# Substitutions at the interface of a three-helix minibinder and a SKP1-like protein

Target, a SKP1-like protein from Arachis (possibly one domain of it): MGSPLKKIMLCSSEKEIFSVEEQVMVQHSVIINNMIEDGSYNHEESKIPLDCVDSKTLKKVIDYCTHHTHHHNDNQEDLEAWDAQFLNVDSNGLYDLLMAANYLEIRNLMDLIYRTIKNMIKGKKIDEIRRILNIKDHGFTPEEEEQNRKEYPHFY

Starting binder, an 80-residue minibinder: SNEYLVELLRELMEDALEVAEKVEEMSVEEMEALLATPKMLSNFVKRLKDKEMREELADAVEEIEKAMEYIERVIRRKKQ

The two are predicted to dock like this:
């Protein structure tokens, strides 16, 4: 008889219950690991309330942790492709995931979100090297330039 | 932790501001794409429930919002 897989119950802000393998959450969430180690969780009856994480976001957090626990041996390209598809969400989704990752102290998810947003700032297209352009007159009058200089000194 | 989140958000906002400082070198299409991420970051900070985190990032939000206002004025001028 092999070791039984322990499950834990996570309760979303909407009171929806998610049964997940303990190792999946303990491996990635400092908060959940601490709850289990200090004895405040009873596997028979306890639920871990996550009052600030809605069901949609909690599903994504569980998917992230499950994938990274069970697919750690995949090659780097496959891992990066999964992560990119996983974060193909709108800005509200990114916000919600970042807040949940911070609350649960899932550092690797926070770092992934950070790198994703950093790439949005920089742009990755190779043809963007060609975006170095001739300086163009943006058409402000002298009075507008004086006002801009006062209101936006950082650009002058 | 909240300290780490503040650090991450501050670094992202500083990076976005650095890119915005080069607006005279950008096409209109590049400038329009540039505005999306600073707007998102400003909104992230404004949505934070923790008042201390919002206060620690308030200066960065103000700088980003001024940069966005300037870039929007440049875009409108170039489209005339």
């Amino acid at each position: 008889m092999g070791s039984p897989l322990k499950k834990i119950m996570l309760c979303s802000s909407e009171k929806e219950i998610f049964s997940v393998e303990e190792q999946v959450m303990v491996q990635h969430s400092v908060i959940i690991n601490n709850m289990i180690e200090d004895g405040s969780y009873n596997h028979e009856e306890s639920k871990i309330p996550l009052d600030c994480v809605d069901s949609k976001t909690l599903k994504k957090v569980i998917d992230y942790c499950t994938h990274h626990t069970h697919h750690h041996n995949d090659n780097q390209e496959d891992l990066e492709a999964w992560d990119a598809q996983f974060l193909n969400v709108d800005s509200n989704g990114l916000y919600d995931l970042l807040m949940a990752a911070n609350y649960l102290e899932i550092r690797n998810l926070m770092d992934l979100i950070y790198r994703t947003i950093k790439n949005m700032i920089k742009g990755k297209k190779i043809d963007e090297i060609r975006r170095i352009l001739n300086i163009k007159d943006h058409g402000f009058t002298p009075e507008e330039e004086e006002q801009n200089r006062k209101e936006y000194p950082h650009f002058y | 932790s909240n300290e780490y989140l503040v650090e991450l958000l501050r670094e992202l906002m500083e990076d976005a501001l650095e890119v915005a400082e080069k607006v005279e070198e950008m096409s209109v299409e590049e400038m329009e794409a540039l505005l999306a991420t600073p707007k998102m970051l400003s909104n992230f900070v404004k949505r934070l429930k923790d008042k201390e985190m919002r206060e620690e990032l308030a200066d960065a939000v103000e700088e980003i919002e001024k940069a966005m206002e300037y870039i929007e004025r440049v875009i409108r001028r170039k489209k005339q």

Every structure and every effect on binding described here was computed; none of these proteins was made or measured.

## Helix 1 and the neighboring chain ends

Trial 1 combined N2Y + R77I, and the pair was expected to hurt binding, so the parent sequence stayed as it was. N2, at the start of binder helix 1, had hydrogen-bonded to target N102; Y2 made only slight contact there. R77, near the end of helix 3, had lain against target G139 and F140 and formed a salt bridge with E144. I77 held no steady contact, and neighboring K78 lost H138. Isoleucine has no charge to pair with E144, which may explain part of the loss.

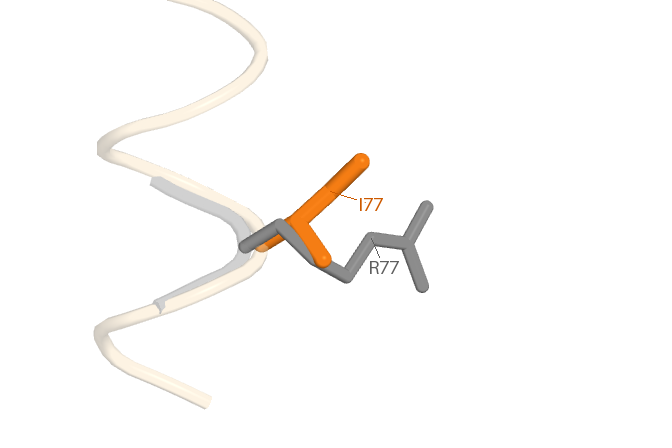
R77I in close-up, with the old side chain gray and the new one orange; target residues are blue in these views, but none lies close enough to be drawn here. Dashes in these pictures mark polar contacts in a single prediction; some don't hold up in repeat predictions, and the text doesn't count them.

Trial 2 tested D15E + E30Q, which was expected to leave binding about the same, and neither substitution was kept. D15, midway along helix 1, paired with target K118 and touched I121. E15 kept both contacts and added K122, probably because glutamate has the same charge on a longer side chain. Q30, at the start of helix 2, gained a hydrogen bond to the backbone of E128, while L12 lost its contact with I121. The contacts do not show why these gains brought no net benefit.

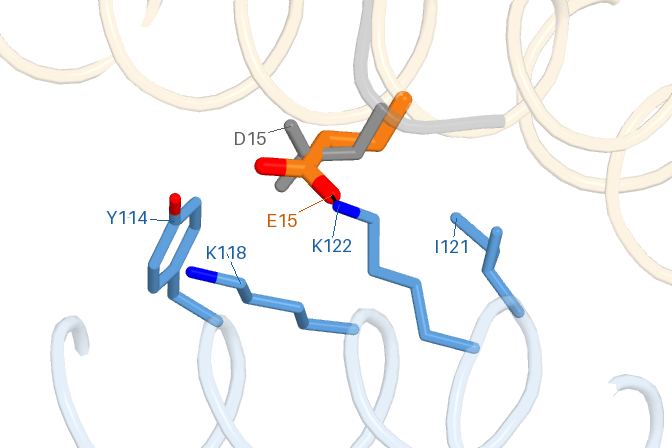
D15E in close-up, with target residues Y114, K118, I121 and K122.

Trial 3 paired M26F + E30L and was expected to hurt binding badly; the parent sequence was retained. M26 sits in the loop between helices 1 and 2, and neither it nor E30 had a steady target contact. The variant's binding pose could not be predicted with confidence, so the contacts offer no explanation.

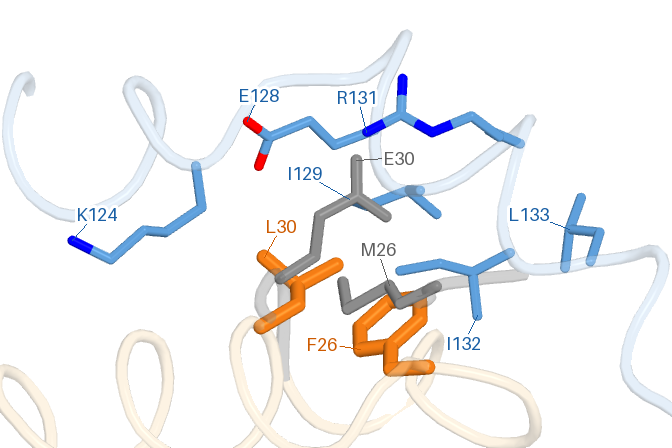
M26F and E30L in close-up, with target residues K124, E128, I129, R131, I132 and L133.

Trial 4 introduced E25L + L41R. A large loss of binding was predicted, and both changes were dropped. E25, near the end of helix 1, had no steady contact with the target, while L41 in helix 2 lightly touched target I117 and I121. The new pose was too uncertain to read. Arginine's charge is a poor match for two isoleucines, a possible reason for the result, though E25L was not tested apart from it.

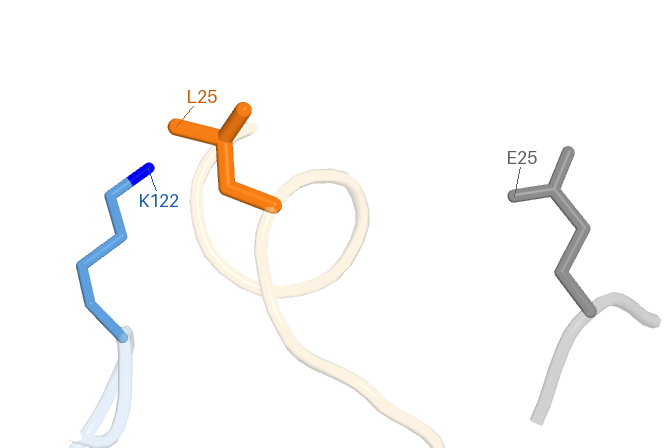
E25L in close-up, laid onto the parent's pose, with target residue K122.

Trial 5 carried L8E + E30K and was also expected to hurt binding badly, leaving the parent sequence in place. L8, in the first half of helix 1, had rested against target M110 and Y114; E30 had no steady contact. No reliable pose emerged for the variant. A negative charge is likely to sit poorly beside M110, but the contribution of E30K is unknown.

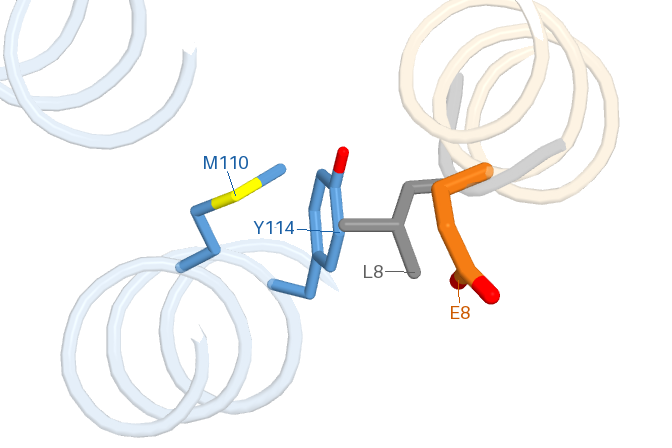
L8E in close-up, with target residues M110 and Y114.

## Position 44 and the first half of helix 1

Trial 6 joined L34R + F44W, and the pair was expected to help; both substitutions entered the parent sequence. F44, toward the end of helix 2, had contacted target L94, Y95 and L98. W44 kept all three, reached I117 and formed a hydrogen bond with S91. R34, earlier in the same helix, only brushed I129. The binder shifted, and E21, V23 and A67 lost contacts with H154 or F155. Tryptophan's larger ring system and its ability to hydrogen-bond plausibly favored the change, although L34R was not tested alone.

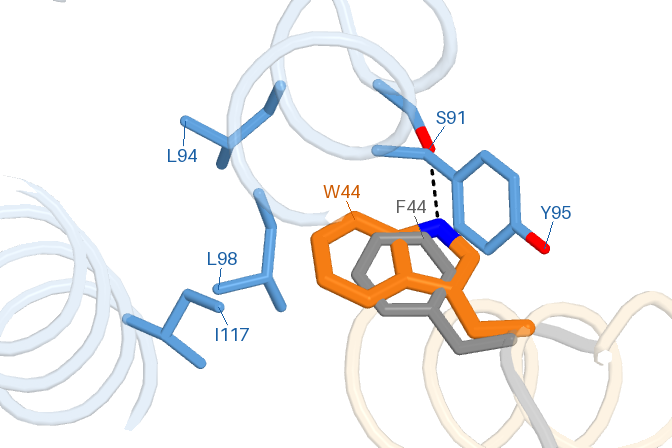
F44W in close-up, with target residues S91, L94, Y95, L98 and I117.

Trial 7 put L5I + E21K into the new parent sequence. The result was expected to hurt binding, and it was not adopted. L5, near the start of helix 1, touched target L98, M99, N102 and M110; I5 kept the first three but lost M110. Position 21, further along the helix, had no steady contact before or after. Isoleucine is the same size as leucine but branches differently, which may explain the missing contact.

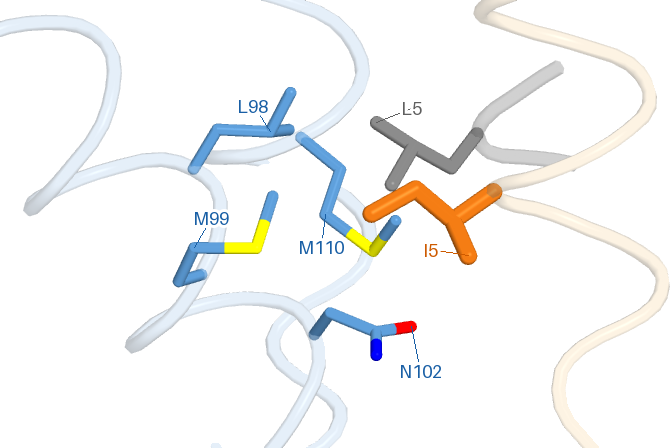
L5I in close-up, with target residues L98, M99, N102 and M110.

Trial 8 brought together E11L + D15W, with a severe loss predicted and the parent sequence unchanged. Both positions lie in the middle of helix 1. E11 had hydrogen-bonded to target Y114, while D15 had paired with K118 and touched I121. The model gave no trustworthy placement for the variant. Both substitutions removed a negative charge near the positively charged K118, a plausible cause that the trial could not divide between them.

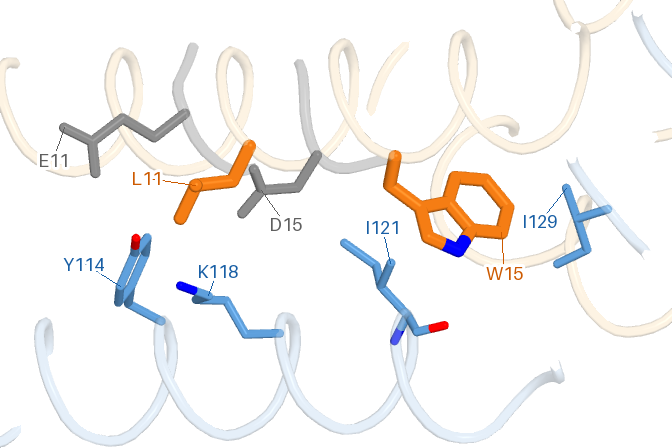
E11L and D15W in close-up, laid onto the parent's pose, with target residues Y114, K118, I121 and I129.

Trial 9 combined L8G + K39Q and was expected to help by a large margin, so both became part of the parent sequence. G8 kept only a slight contact with target Y114, where L8 had touched both M110 and Y114. Position 39, in helix 2, had no steady contact in either form. As the binder shifted, Y4 gained contact with Y114 and a hydrogen bond to it through the binder's backbone. E11 exchanged its hydrogen bond with Y114 for contact with K118, and D15 lost its salt bridge. Glycine's small size may have let Y4 settle against Y114, but K39Q was never separated from it.

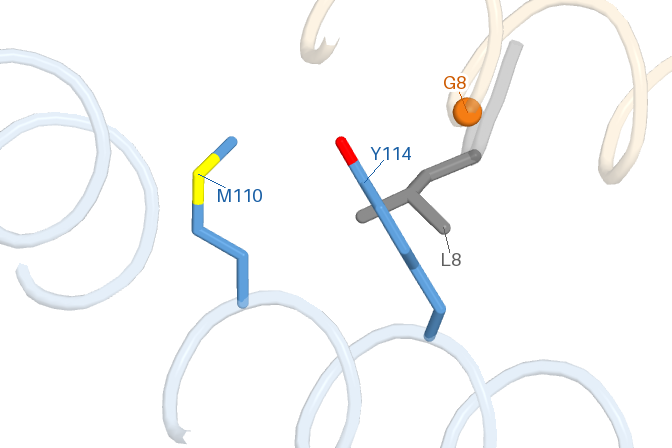
L8G in close-up, with target residues M110 and Y114.

Trial 10 tried D15E + W44M, which was expected to hurt, and the parent sequence was kept. E15 restored a salt bridge with target K118 but gave up I121. M44 still touched L94, Y95 and I117, yet lost L98 and the hydrogen bond to S91. Elsewhere, M40 gained M120, while R34 lost a hydrogen bond to the backbone of I121. Methionine lacks tryptophan's aromatic ring, which probably weakened this site; the share due to D15E is unresolved.

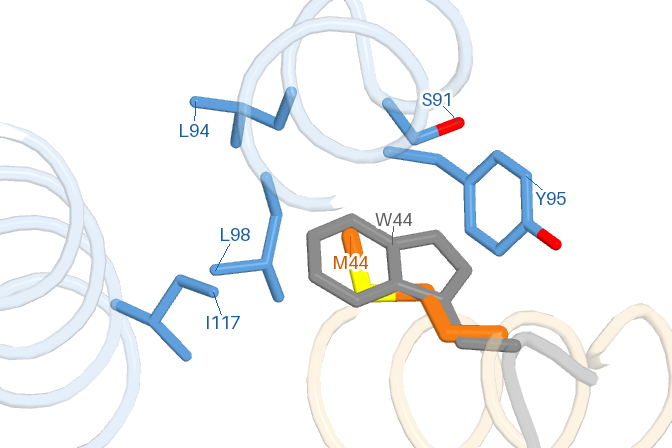
W44M in close-up, with target residues S91, L94, Y95, L98 and I117.

## The end of helix 2 and the core of helix 1

Trial 11 made two adjacent changes, R47K + L48E. Together they were expected to hurt binding and were discarded. R47, at the end of helix 2, hydrogen-bonded to target N92, contacted Y95, bonded to Y95 through its own backbone and formed a salt bridge with D96. K47 kept only N92 and the side-chain contact with Y95. In the following loop, L48 had touched M99, whereas E48 hydrogen-bonded to Y95. M40 gained L133, but E11 lost K118 and L12 lost I121. Lysine is also positively charged, so charge alone does not explain the missing D96 pairing.

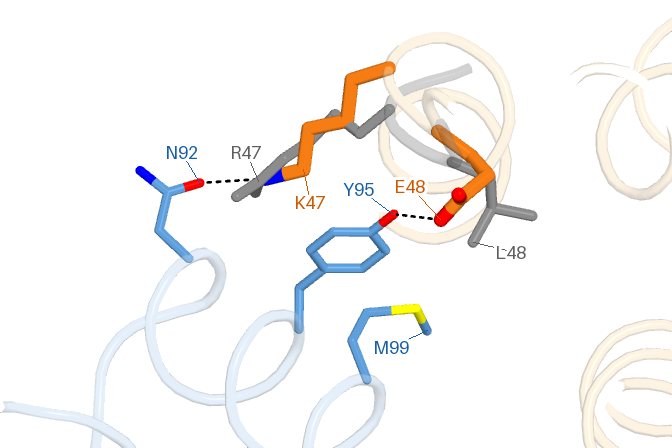
R47K and L48E in close-up, with target residues N92, Y95 and M99.

Trial 12 placed L9P + L12A in helix 1; it was expected to hurt binding badly and did not replace the parent sequence. L9 had only grazed target L98 and Y114, whereas L12 lay against Y114, I117, K118 and I121. The variant could not be positioned reliably. Proline commonly disrupts helices, a likely contributor, but its effect was mixed with that of L12A.

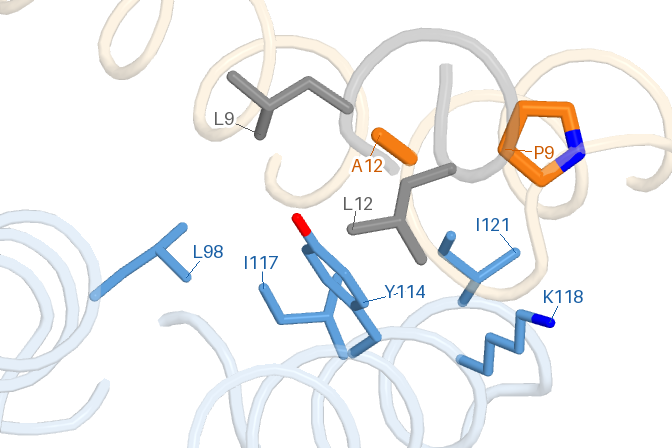
L9P and L12A in close-up, laid onto the parent's pose, with target residues L98, Y114, I117, K118 and I121.

Trial 13 swapped two alanines for glycine, A16G + A33G. Binding was expected to suffer greatly, and the parent sequence stood. A16, in helix 1, had rested against target I121; G16 made only slight contact. Position 33, in helix 2, had no steady contact before or after. Glycine lacks alanine's methyl group, which fits the weaker contact with I121, though such a small change in contacts hardly accounts for so large a predicted loss.

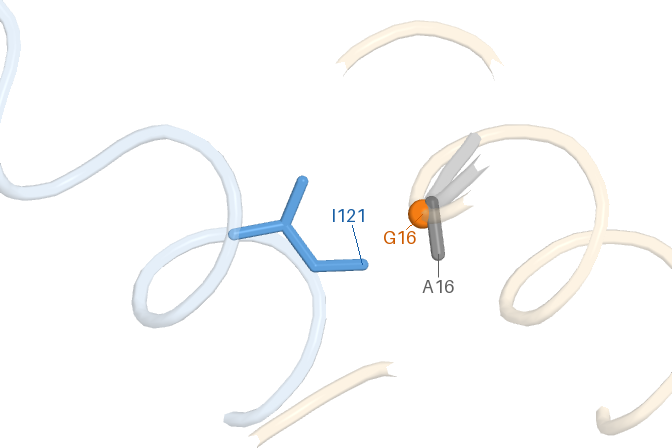
A16G in close-up, with target residue I121.

Trial 14 paired L12A + L41T, again with a large expected loss, and neither was carried forward. L12 had the same four target neighbors as before, Y114, I117, K118 and I121, while L41 only skimmed I117 and I121. The pose was once more unclear. Alanine is too small to fill leucine's space, a reasonable explanation that also suits the earlier L12A result, but both tests included a second substitution.

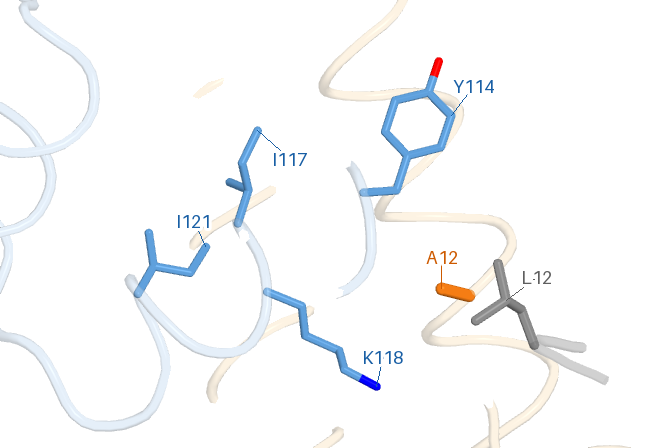
L12A in close-up, with target residues Y114, I117, K118 and I121.

## Helices 2 and 3 and the surroundings of I121

Trial 15 combined A36G + E72R and was expected to help; both substitutions joined the parent sequence. In helix 2, A36 had lightly touched target H154, and G36 lightly touched L133 instead. In helix 3, E72 had no steady contact, but R72 lay against Y152. With a shift in pose, A33 gained I126 and M40 gained L133, while E11 lost K118. Arginine's long side chain can rest against an aromatic ring, which may have favored E72R, although A36G could also have mattered.

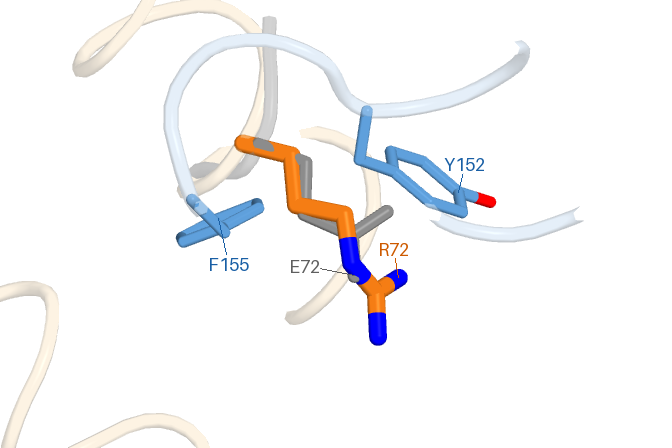
E72R in close-up, with target residues Y152 and F155.

Trial 16 tested A16G + R34L, the second change restoring the starting residue at position 34. The pair was expected to hurt binding badly, and the parent sequence was unchanged. A16's contact with target I121 again became slight. R34 had lightly touched I121, K122 and G123; L34 kept only I121, and M40 lost L133. The lost methyl group at position 16 is a plausible factor, as in the other A16G trial, but R34L may have added to the harm.

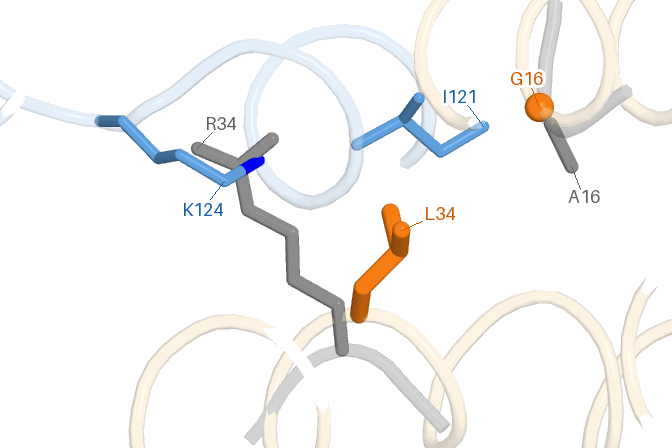
A16G and R34L in close-up, with target residues I121 and K124.

Trial 17 introduced D15N + E32D, with a large loss expected and no change to the parent sequence. D15 had touched target I121, but N15 had no steady contact. E32, in helix 2, had barely reached F155, and D32 did not. M40 also lost L133. Asparagine is similar in size to aspartate but uncharged, so the missing negative charge near the target's lysines may have mattered.

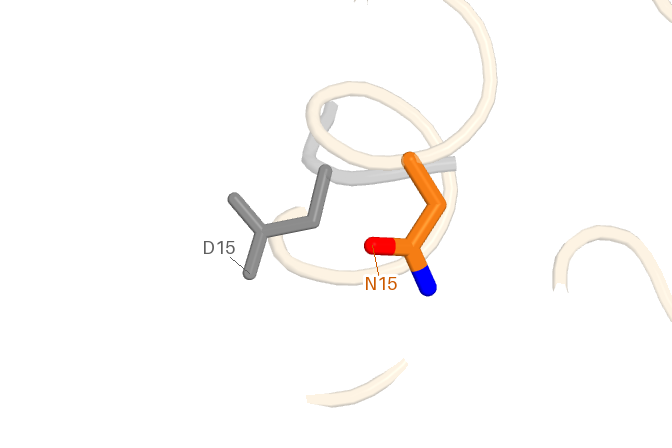
D15N in close-up, with no target residue close enough to be drawn.

Trial 18 joined L12F + R47Y and was expected to hurt binding badly; the parent sequence was kept. L12 had its four contacts along the target helix, and R47 its bonds to target N92, Y95 and D96. No dependable pose was obtained for the variant. Tyrosine cannot supply arginine's positive charge to D96, which may be part of the reason, but L12F altered another central contact at the same time.

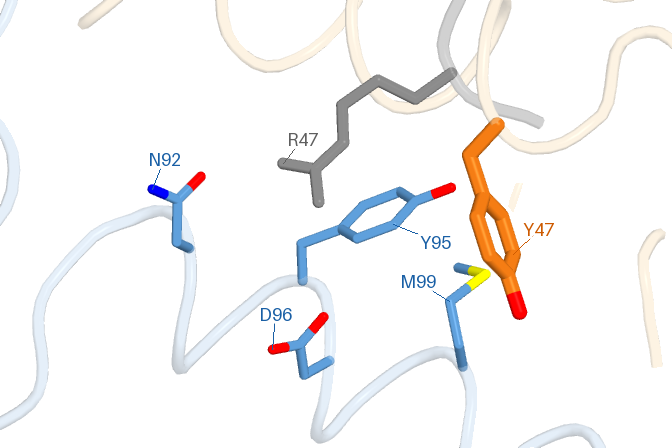
R47Y in close-up, laid onto the parent's pose, with target residues N92, Y95, D96 and M99.

The best design overall came from trial 15. It carries L8G + L34R + A36G + K39Q + F44W + E72R, is expected to bind far more strongly than the starting binder, and has a confidently modelled interface.

Final binder: SNEYLVEGLRELMEDALEVAEKVEEMSVEEMEARLGTPQMLSNWVKRLKDKEMREELADAVEEIEKAMEYIRRVIRRKKQ

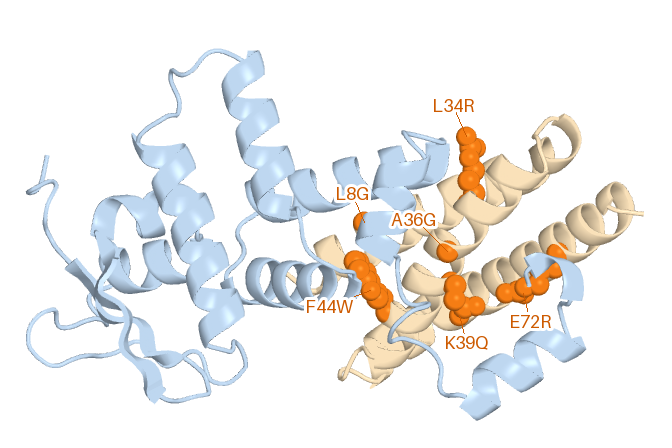
The whole final complex, with the target pale blue, the binder pale orange and the side chains that differ from the start shown as orange spheres.

## What this target wants from a binder

The predictions favor a helix 1 that presents leucine at position 12 to target Y114, I117, K118 and I121. Alanine and phenylalanine there both accompanied large expected losses. Position 16 favors alanine over glycine against I121, and position 15 favors an acidic residue: glutamate was roughly neutral in one pair, while asparagine and tryptophan appeared in much weaker designs. Position 5 favors leucine over isoleucine. At position 8, glycine accompanied a large gain and glutamate a large loss, so a small residue looks preferable to a charged one.

On helix 2, position 44 favors tryptophan, which meets S91, L94, Y95, L98 and I117. Position 47 favors arginine, which bonds to N92, Y95 and D96; neither lysine nor tyrosine was an adequate replacement in the pairs tested. On helix 3, arginine at position 72 is a promising partner for Y152.

The predictions advise against shrinking or enlarging L12, removing the charge at position 15, or placing proline within helix 1. Position 30 also calls for caution: leucine and lysine appeared in much weaker designs without a contact to explain why. Because every trial changed two residues, these preferences remain provisional until each substitution is tested alone.